The target was large subunit ribosomal protein L7A from a Clostridiales bacterium.

Target sequence: MEMLKTAGSRKVVGTKQVIRALKAGTVSKVYVCSDADTFIYQQVVRAAEEAGILCVRAASMKELGMICGVDVPTAAAGLLKA

Starting nanobody, numbered sequentially along the chain: QVQLQESGGGLVQAGGSLRLSCAASGSLSDDNIMGWYRQAPGKEREFVAAIDWGGIEDYADSVKGRFTISRDNAKNTVYLQMNSLKPEDTAVYYCAVVELGIGDQFYWGQGTQVTVSS

Here is the predicted structure of the unmutated complex.
Amino acid sequence: MEMLKTAGSRKVVGTKQVIRALKAGTVSKVYVCSDADTFIYQQVVRAAEEAGILCVRAASMKELGMICGVDVPTAAAGLLKA
Amino acid sequence: QVQLQESGGGLVQAGGSLRLSCAASGSLSDDNIMGWYRQAPGKEREFVAAIDWGGIEDYADSVKGRFTISRDNAKNTVYLQMNSLKPEDTAVYYCAVVELGIGDQFYWGQGTQVTVSS
């Protein structure tokens, strides 16, 4: 998660943005929280598999939200391609 | 602000089929995941199947190959075709819809009983 901390605007935050970016091919890596609801978790994993993108488990939605600079628990985030 | 109406549950013999429907009404953004959870007496609610707005499907291992999820985006309706039903499929089936955003918003149906007799 070090790259998320330093990504600035080169990231997408939230399940909607991550899935849209995976389908658009604009992310190089995604993170999904193990404490996310199964609906969310599995859909992010499936979208990442279809895109051929590495999907890394993060420990908690609260922590991912804080790292991404948002004030809500966050199930997923992604790094935009250079 | 989103209401879910489930239908299609009932009593069926093992090996039989049922089709569940769930219609979402109210203001719902296009980016949503629809699907089904189930809960048997004395057990935790478990994931059954989900489908996103673009048609990406996911299934619990216990139902893979027997259940098929689909959706009609024009009607905001999700369907679960349940084939080759087993007594262990007996549960209350809950429709669920997640409105996606930075934080995600869940909506739940009241549940429909599915009972599979041996």

All structures and outcomes described here were computed, and none was measured in an experiment.

## Round 1: Positions 57 and 58

Mutating the binder's glutamate 57 to glutamine and aspartate 58 to histidine, both in the CDR2 loop, left predicted affinity about the same. Position 58 still packed against the target's Gln42 but lost its salt bridge to Arg46. Gln57 gained a backbone hydrogen bond to that arginine, perhaps compensating. The starting design remained the reference, the best design so far and the base for further mutations.

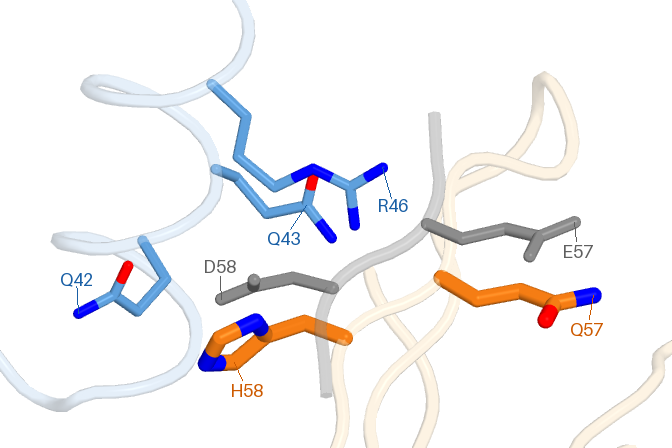
Glutamate 57 to glutamine and aspartate 58 to histidine, with old side chains gray, new ones orange, and target Gln42, Gln43 and Arg46 blue. Here and below, any dashes link polar atoms that lie close in one sampled model; the description keeps to bonds found in a majority of the models.

## Round 2: Position 98

In CDR3, valine 98 to tyrosine was predicted to impair binding and was dropped. Valine had rested against the target's hydrophobic Phe39 and Ile40. The variant could not be placed reliably, possibly because the ring needed too much room.

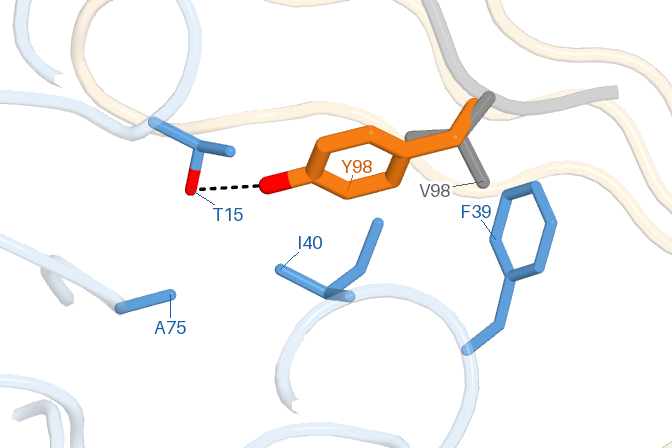
Valine 98 to tyrosine, with target Thr15, Phe39, Ile40 and Ala75.

## Round 3: Positions 100 and 104

With leucine 100 to tryptophan and aspartate 104 to phenylalanine in CDR3, predicted affinity fell, so the reference stood. Leucine had contacted target Thr15 and Lys16, while aspartate hydrogen-bonded to Thr15 and touched Ile40. Phenylalanine's side chain cannot make that bond, but the variant's pose was uncertain and either mutation could have been responsible.

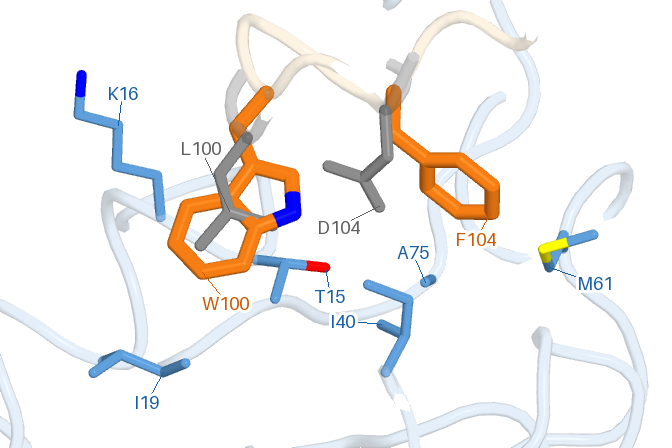
Leucine 100 to tryptophan and aspartate 104 to phenylalanine, near target Thr15, Lys16 and Ile40.

## Round 4: Positions 52 and 96

Aspartate 52 to serine in CDR2 and alanine 96 to glutamine in CDR3 gave what was expected to be a weaker binder, and neither was kept. Aspartate had formed a salt bridge with target Lys23, and alanine had sat against target Phe39. Lost charge or added bulk may have mattered, though no dependable structure emerged.

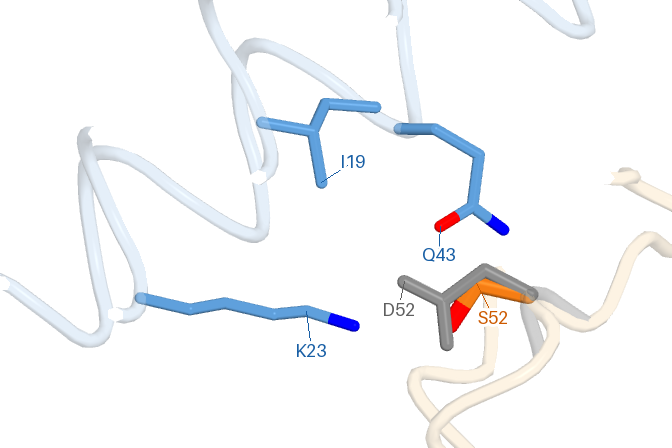
Aspartate 52 to serine, overlaid on the reference pose, with target Ile19, Lys23 and Gln43.

## Round 5: Position 58

Aspartate 58 to phenylalanine was predicted to improve binding, making a new reference. The ring lay along the target helix at Gln42, Gln43 and Arg46, and the binder's Phe47 and Asp52 gained contacts there. This packing apparently outweighed the losses, which included salt bridges to target Arg46 and Lys23.

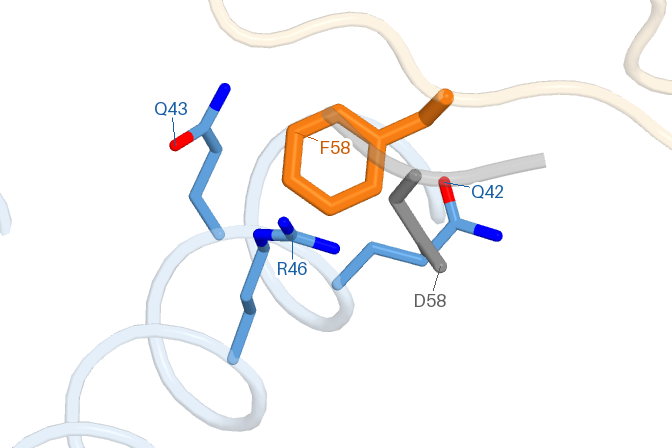
Aspartate 58 to phenylalanine, with target Gln42, Gln43 and Arg46.

## Round 6: Position 100

Leucine 100 to phenylalanine lowered predicted affinity sharply and was discarded. Leucine had fitted against target Thr15 and Lys16, whereas the variant had no convincing placement. Tested alone, this mutation suggested that the site has little tolerance for an aromatic ring.

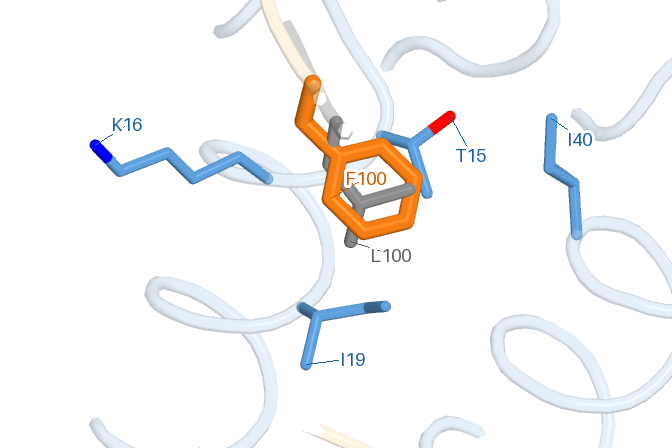
Leucine 100 to phenylalanine, with target Thr15, Lys16, Ile19 and Ile40.

## Round 7: Position 98

Valine 98 to threonine was predicted to impair binding, so valine stayed. Threonine has a similar shape but swaps a methyl for a hydroxyl, probably a poor match for target Phe39 and Ile40. The modelled complex was too uncertain to confirm this.

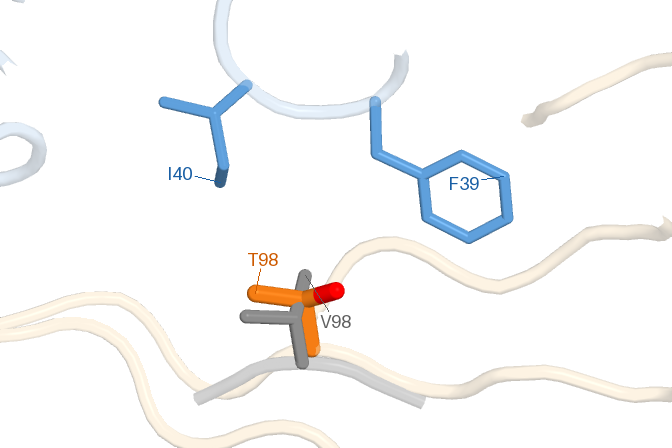
Valine 98 to threonine, beside target Phe39 and Ile40.

## Round 8: Position 106

Phenylalanine 106 to serine in CDR3 made little difference to predicted affinity, and the reference held. The ring had packed against target Asp37 and Ile40, while serine only grazed Asp37. That packing seemed to contribute little.

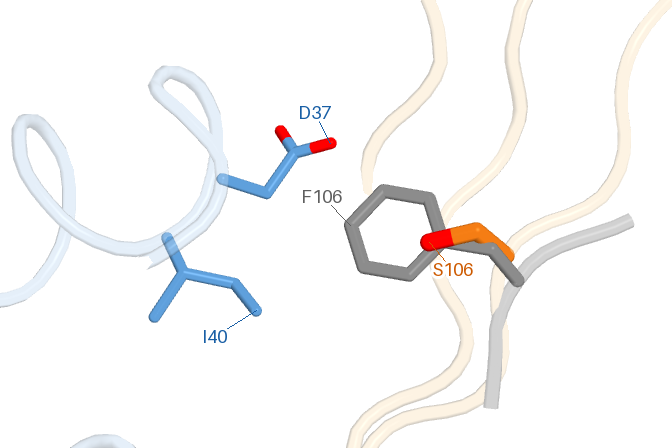
Phenylalanine 106 to serine, with target Asp37 and Ile40.

## Round 9: Position 58

Changing phenylalanine 58 to isoleucine made predicted affinity fall, and the variant was set aside. Isoleucine reached the same target residues, Gln42, Gln43 and Arg46. The binder's Phe47 and Asp52 lost their packing on that helix, which may have cost more than Asp52 recovered by pairing again with target Lys23.

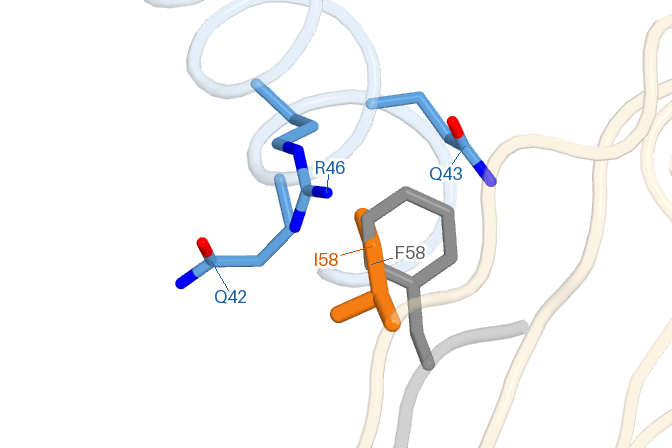
Phenylalanine 58 to isoleucine, with target Gln42, Gln43 and Arg46.

## Round 10: Position 58

With phenylalanine 58 to glycine, predicted affinity rose, and this became the reference. Glycine hardly met the target, but other contacts rearranged. Binder Tyr37 regained a hydrogen bond to the backbone of target Phe39, Ala50 reached target Gln43, and Asp52 recovered its salt bridge, although CDR3 lost some contacts. The benefit may have come from how neighbouring residues settled.

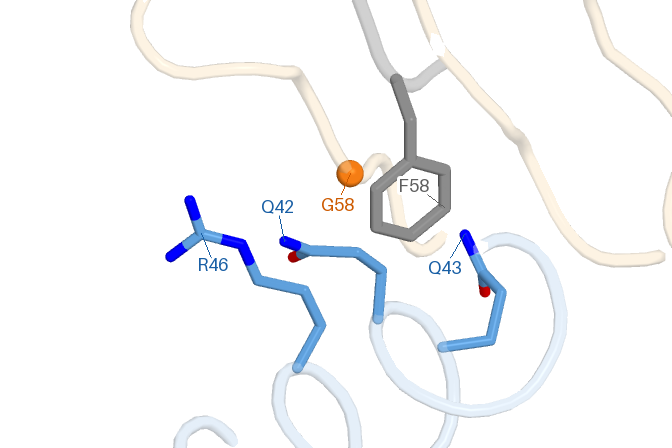
Phenylalanine 58 to glycine, with target Gln42, Gln43 and Arg46.

## Round 11: Position 100

Leucine 100 to valine left predicted affinity essentially unchanged and was not adopted. Valine preserved the contacts with target Thr15 and Lys16, while binder Gly101 and Ile102 regained theirs with target Thr15 and Val70. A smaller side chain appeared sufficient.

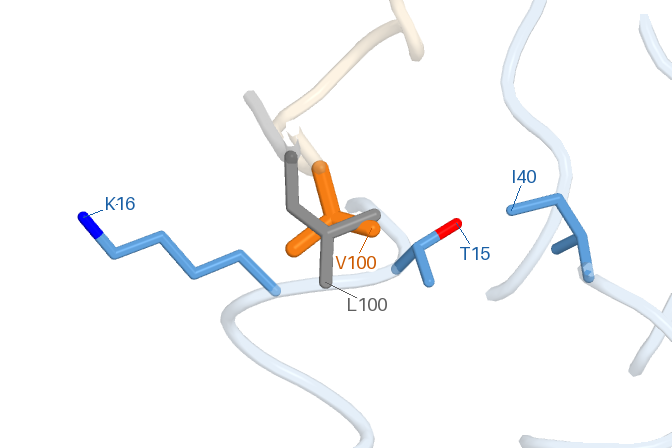
Leucine 100 to valine, with target Thr15, Lys16 and Ile40.

## Round 12: Positions 98 and 100

Together, valine 98 to isoleucine and leucine 100 to proline were predicted to improve binding greatly, and both entered the reference. The binder shifted on the target. Position 98 traded packing on target Phe39 for glancing contact with Asp37 and Ile40, proline stayed against target Thr15, and binder Asp52 gained a hydrogen bond to target Gln43. Proline restricts the backbone and may have steadied CDR3, but neither mutation was tested alone.

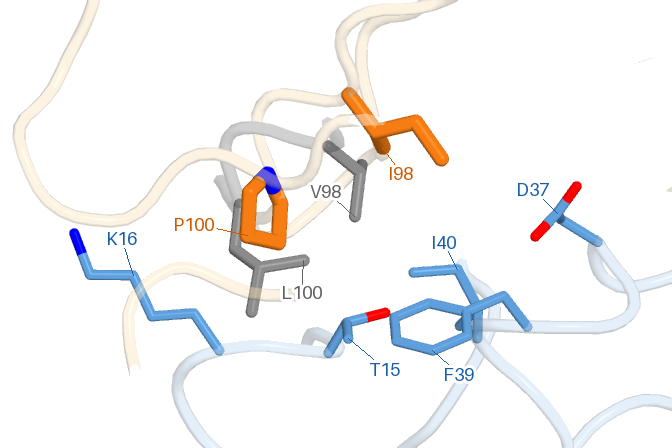
Valine 98 to isoleucine and leucine 100 to proline, with target Thr15, Lys16, Asp37, Phe39 and Ile40.

## Round 13: Position 58

Returning glycine 58 to phenylalanine was expected to give a much weaker binder, so glycine remained. Where glycine had only brushed the helix, the ring pressed against target Phe39, Gln43 and Arg46. Binder Asp52 lost its hydrogen bond to Gln43, and binder Ile56 lost contact with Arg46. The ring favored in round 5 seemed to obstruct its neighbours in the shifted pose.

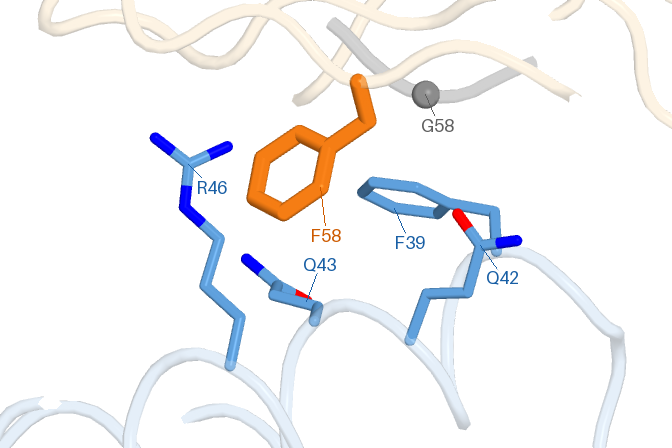
Glycine 58 to phenylalanine, with target Phe39, Gln42, Gln43 and Arg46.

## Round 14: Positions 102 and 104

After isoleucine 102 to tyrosine and aspartate 104 to threonine, predicted affinity fell steeply, and both were rejected. Isoleucine had nestled against target Val13 and Val70, and aspartate had hydrogen-bonded to target Thr15. Either CDR3 anchor might have been disturbed, but there was no reliable pose to show which.

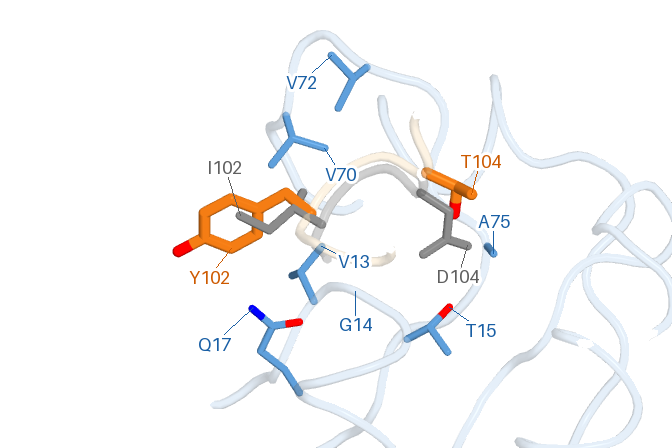
Isoleucine 102 to tyrosine and aspartate 104 to threonine, near target Val13, Thr15 and Val70.

## Round 15: Positions 33 and 103

Isoleucine 33 to serine in CDR1 and glycine 103 to arginine in CDR3 yielded what was expected to be a stronger binder, the next reference. Serine kept the contact with target Phe39. Arginine lay against target Val72 and Pro73, which glycine had scarcely reached, and binder Tyr59 gained a backbone hydrogen bond to target Gln42. Arginine's long aliphatic stem may suit those nonpolar loop residues, though its contribution was not isolated.

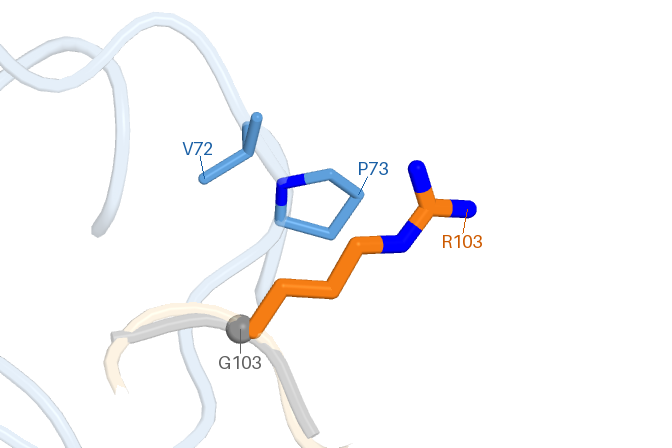
Glycine 103 to arginine, with target Val72 and Pro73.

## Round 16: Position 102

Isoleucine 102 to proline was predicted to impair binding and went no further. The backbone hydrogen bond to target Thr74 survived, but packing on Val13 and Val70 disappeared, as did binder Gly101's backbone bond with target Thr15. Proline probably both shortened the hydrophobic reach and reshaped the loop.

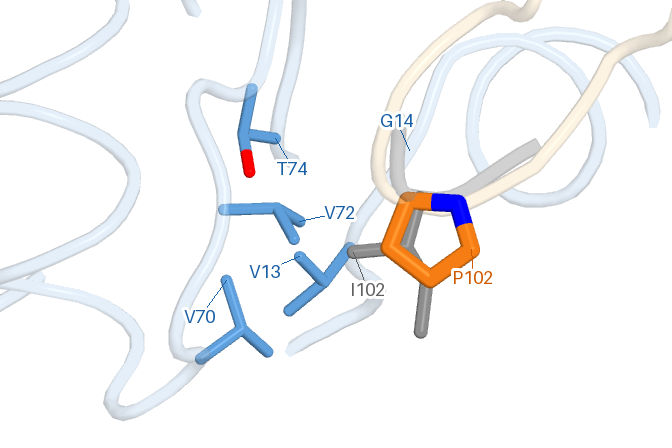
Isoleucine 102 to proline, near target Val13, Val70 and Thr74.

## Round 17: Positions 98 and 103

Isoleucine 98 to phenylalanine plus arginine 103 to serine brought a large fall in predicted affinity, leaving the reference in place. No trustworthy pose emerged. The ring may have crowded target Phe39 and Ile40, echoing round 2, while serine would be too short to match arginine's packing on target Val72 and Pro73.

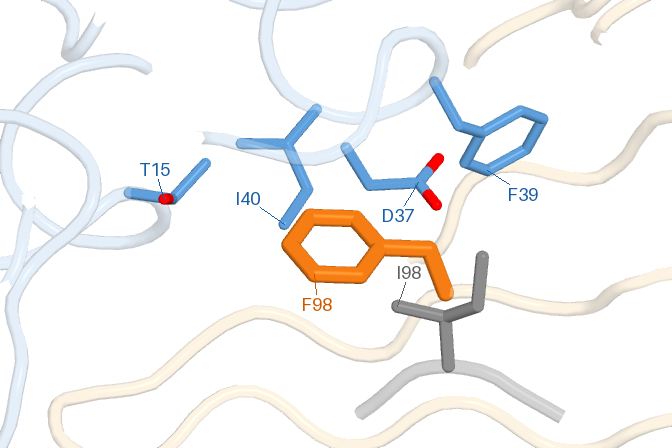
Isoleucine 98 to phenylalanine, with target Thr15, Asp37, Phe39 and Ile40.

## Round 18: Positions 100 and 102

Proline 100 to arginine with isoleucine 102 to phenylalanine was predicted to impair binding severely, and the pair was dropped. Arginine might be repelled by target Lys16, which proline had touched, and a ring might not fit isoleucine's place against target Val13 and Val70. With the variant's placement unresolved, both explanations remained tentative.

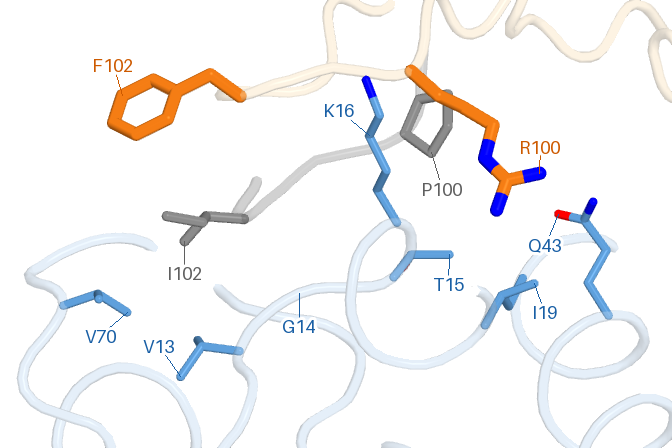
Proline 100 to arginine and isoleucine 102 to phenylalanine, overlaid on the reference pose, near target Val13, Thr15, Lys16 and Val70.

## Round 19: Positions 33 and 52

Serine 33 to threonine and aspartate 52 to proline lowered predicted affinity and were not retained. Threonine preserved the contact with target Phe39, and proline packed there more closely than aspartate had. Binder Asp31 lost its packing on target Lys16, but the contacts offered no clear explanation.

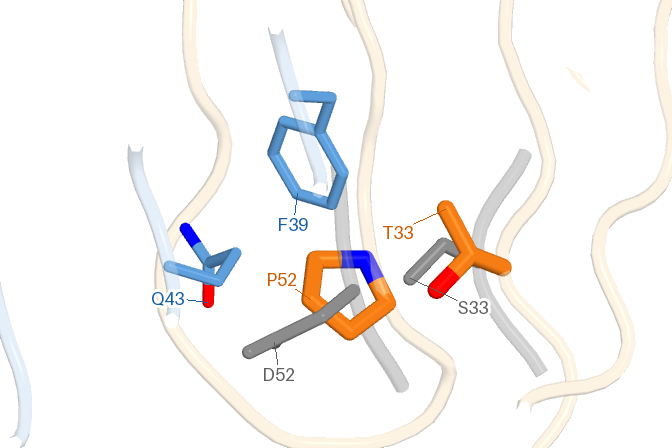
Serine 33 to threonine and aspartate 52 to proline, with target Phe39 and Gln43.

## The resulting design

The best design came from round 15 and was expected to be a much stronger binder than the starting nanobody. It carried isoleucine 33 to serine, aspartate 58 to glycine, valine 98 to isoleucine, leucine 100 to proline and glycine 103 to arginine, and its interface was modelled with confidence.

Final sequence: QVQLQESGGGLVQAGGSLRLSCAASGSLSDDNSMGWYRQAPGKEREFVAAIDWGGIEGYADSVKGRFTISRDNAKNTVYLQMNSLKPEDTAVYYCAVIEPGIRDQFYWGQGTQVTVSS

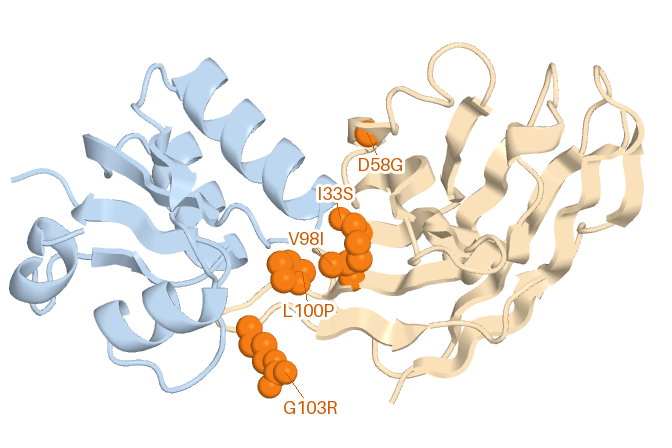
The final complex, with the target pale blue, the binder pale orange and side chains that differ from the start as orange spheres.

## What this target wants

The predictions favored a CDR3 fitted closely around target Thr15 and the loop from Val70 to Thr74. On the binder, that meant compact Pro100 paired with aliphatic Ile98, hydrogen bonds from the Gly101 backbone and Asp104, branched hydrophobic Ile102, and long Arg103.

Target Phe39 was the other focus, surrounded by the binder's aromatic Phe47 and small Ser33 and Ala50. Binder Tyr37 hydrogen-bonded to target Asp37, and the binder's acidic Asp31 paired with target Lys16. Glycine was preferred at binder position 58, especially after the pose shifted.

The predictions disfavored aromatic rings at binder positions 98 and 100, polar threonine at 98, and proline at 102. Rings at 102, arginine at 100 and replacements for Asp104 or Asp52 also looked risky, although each was tried only alongside another mutation.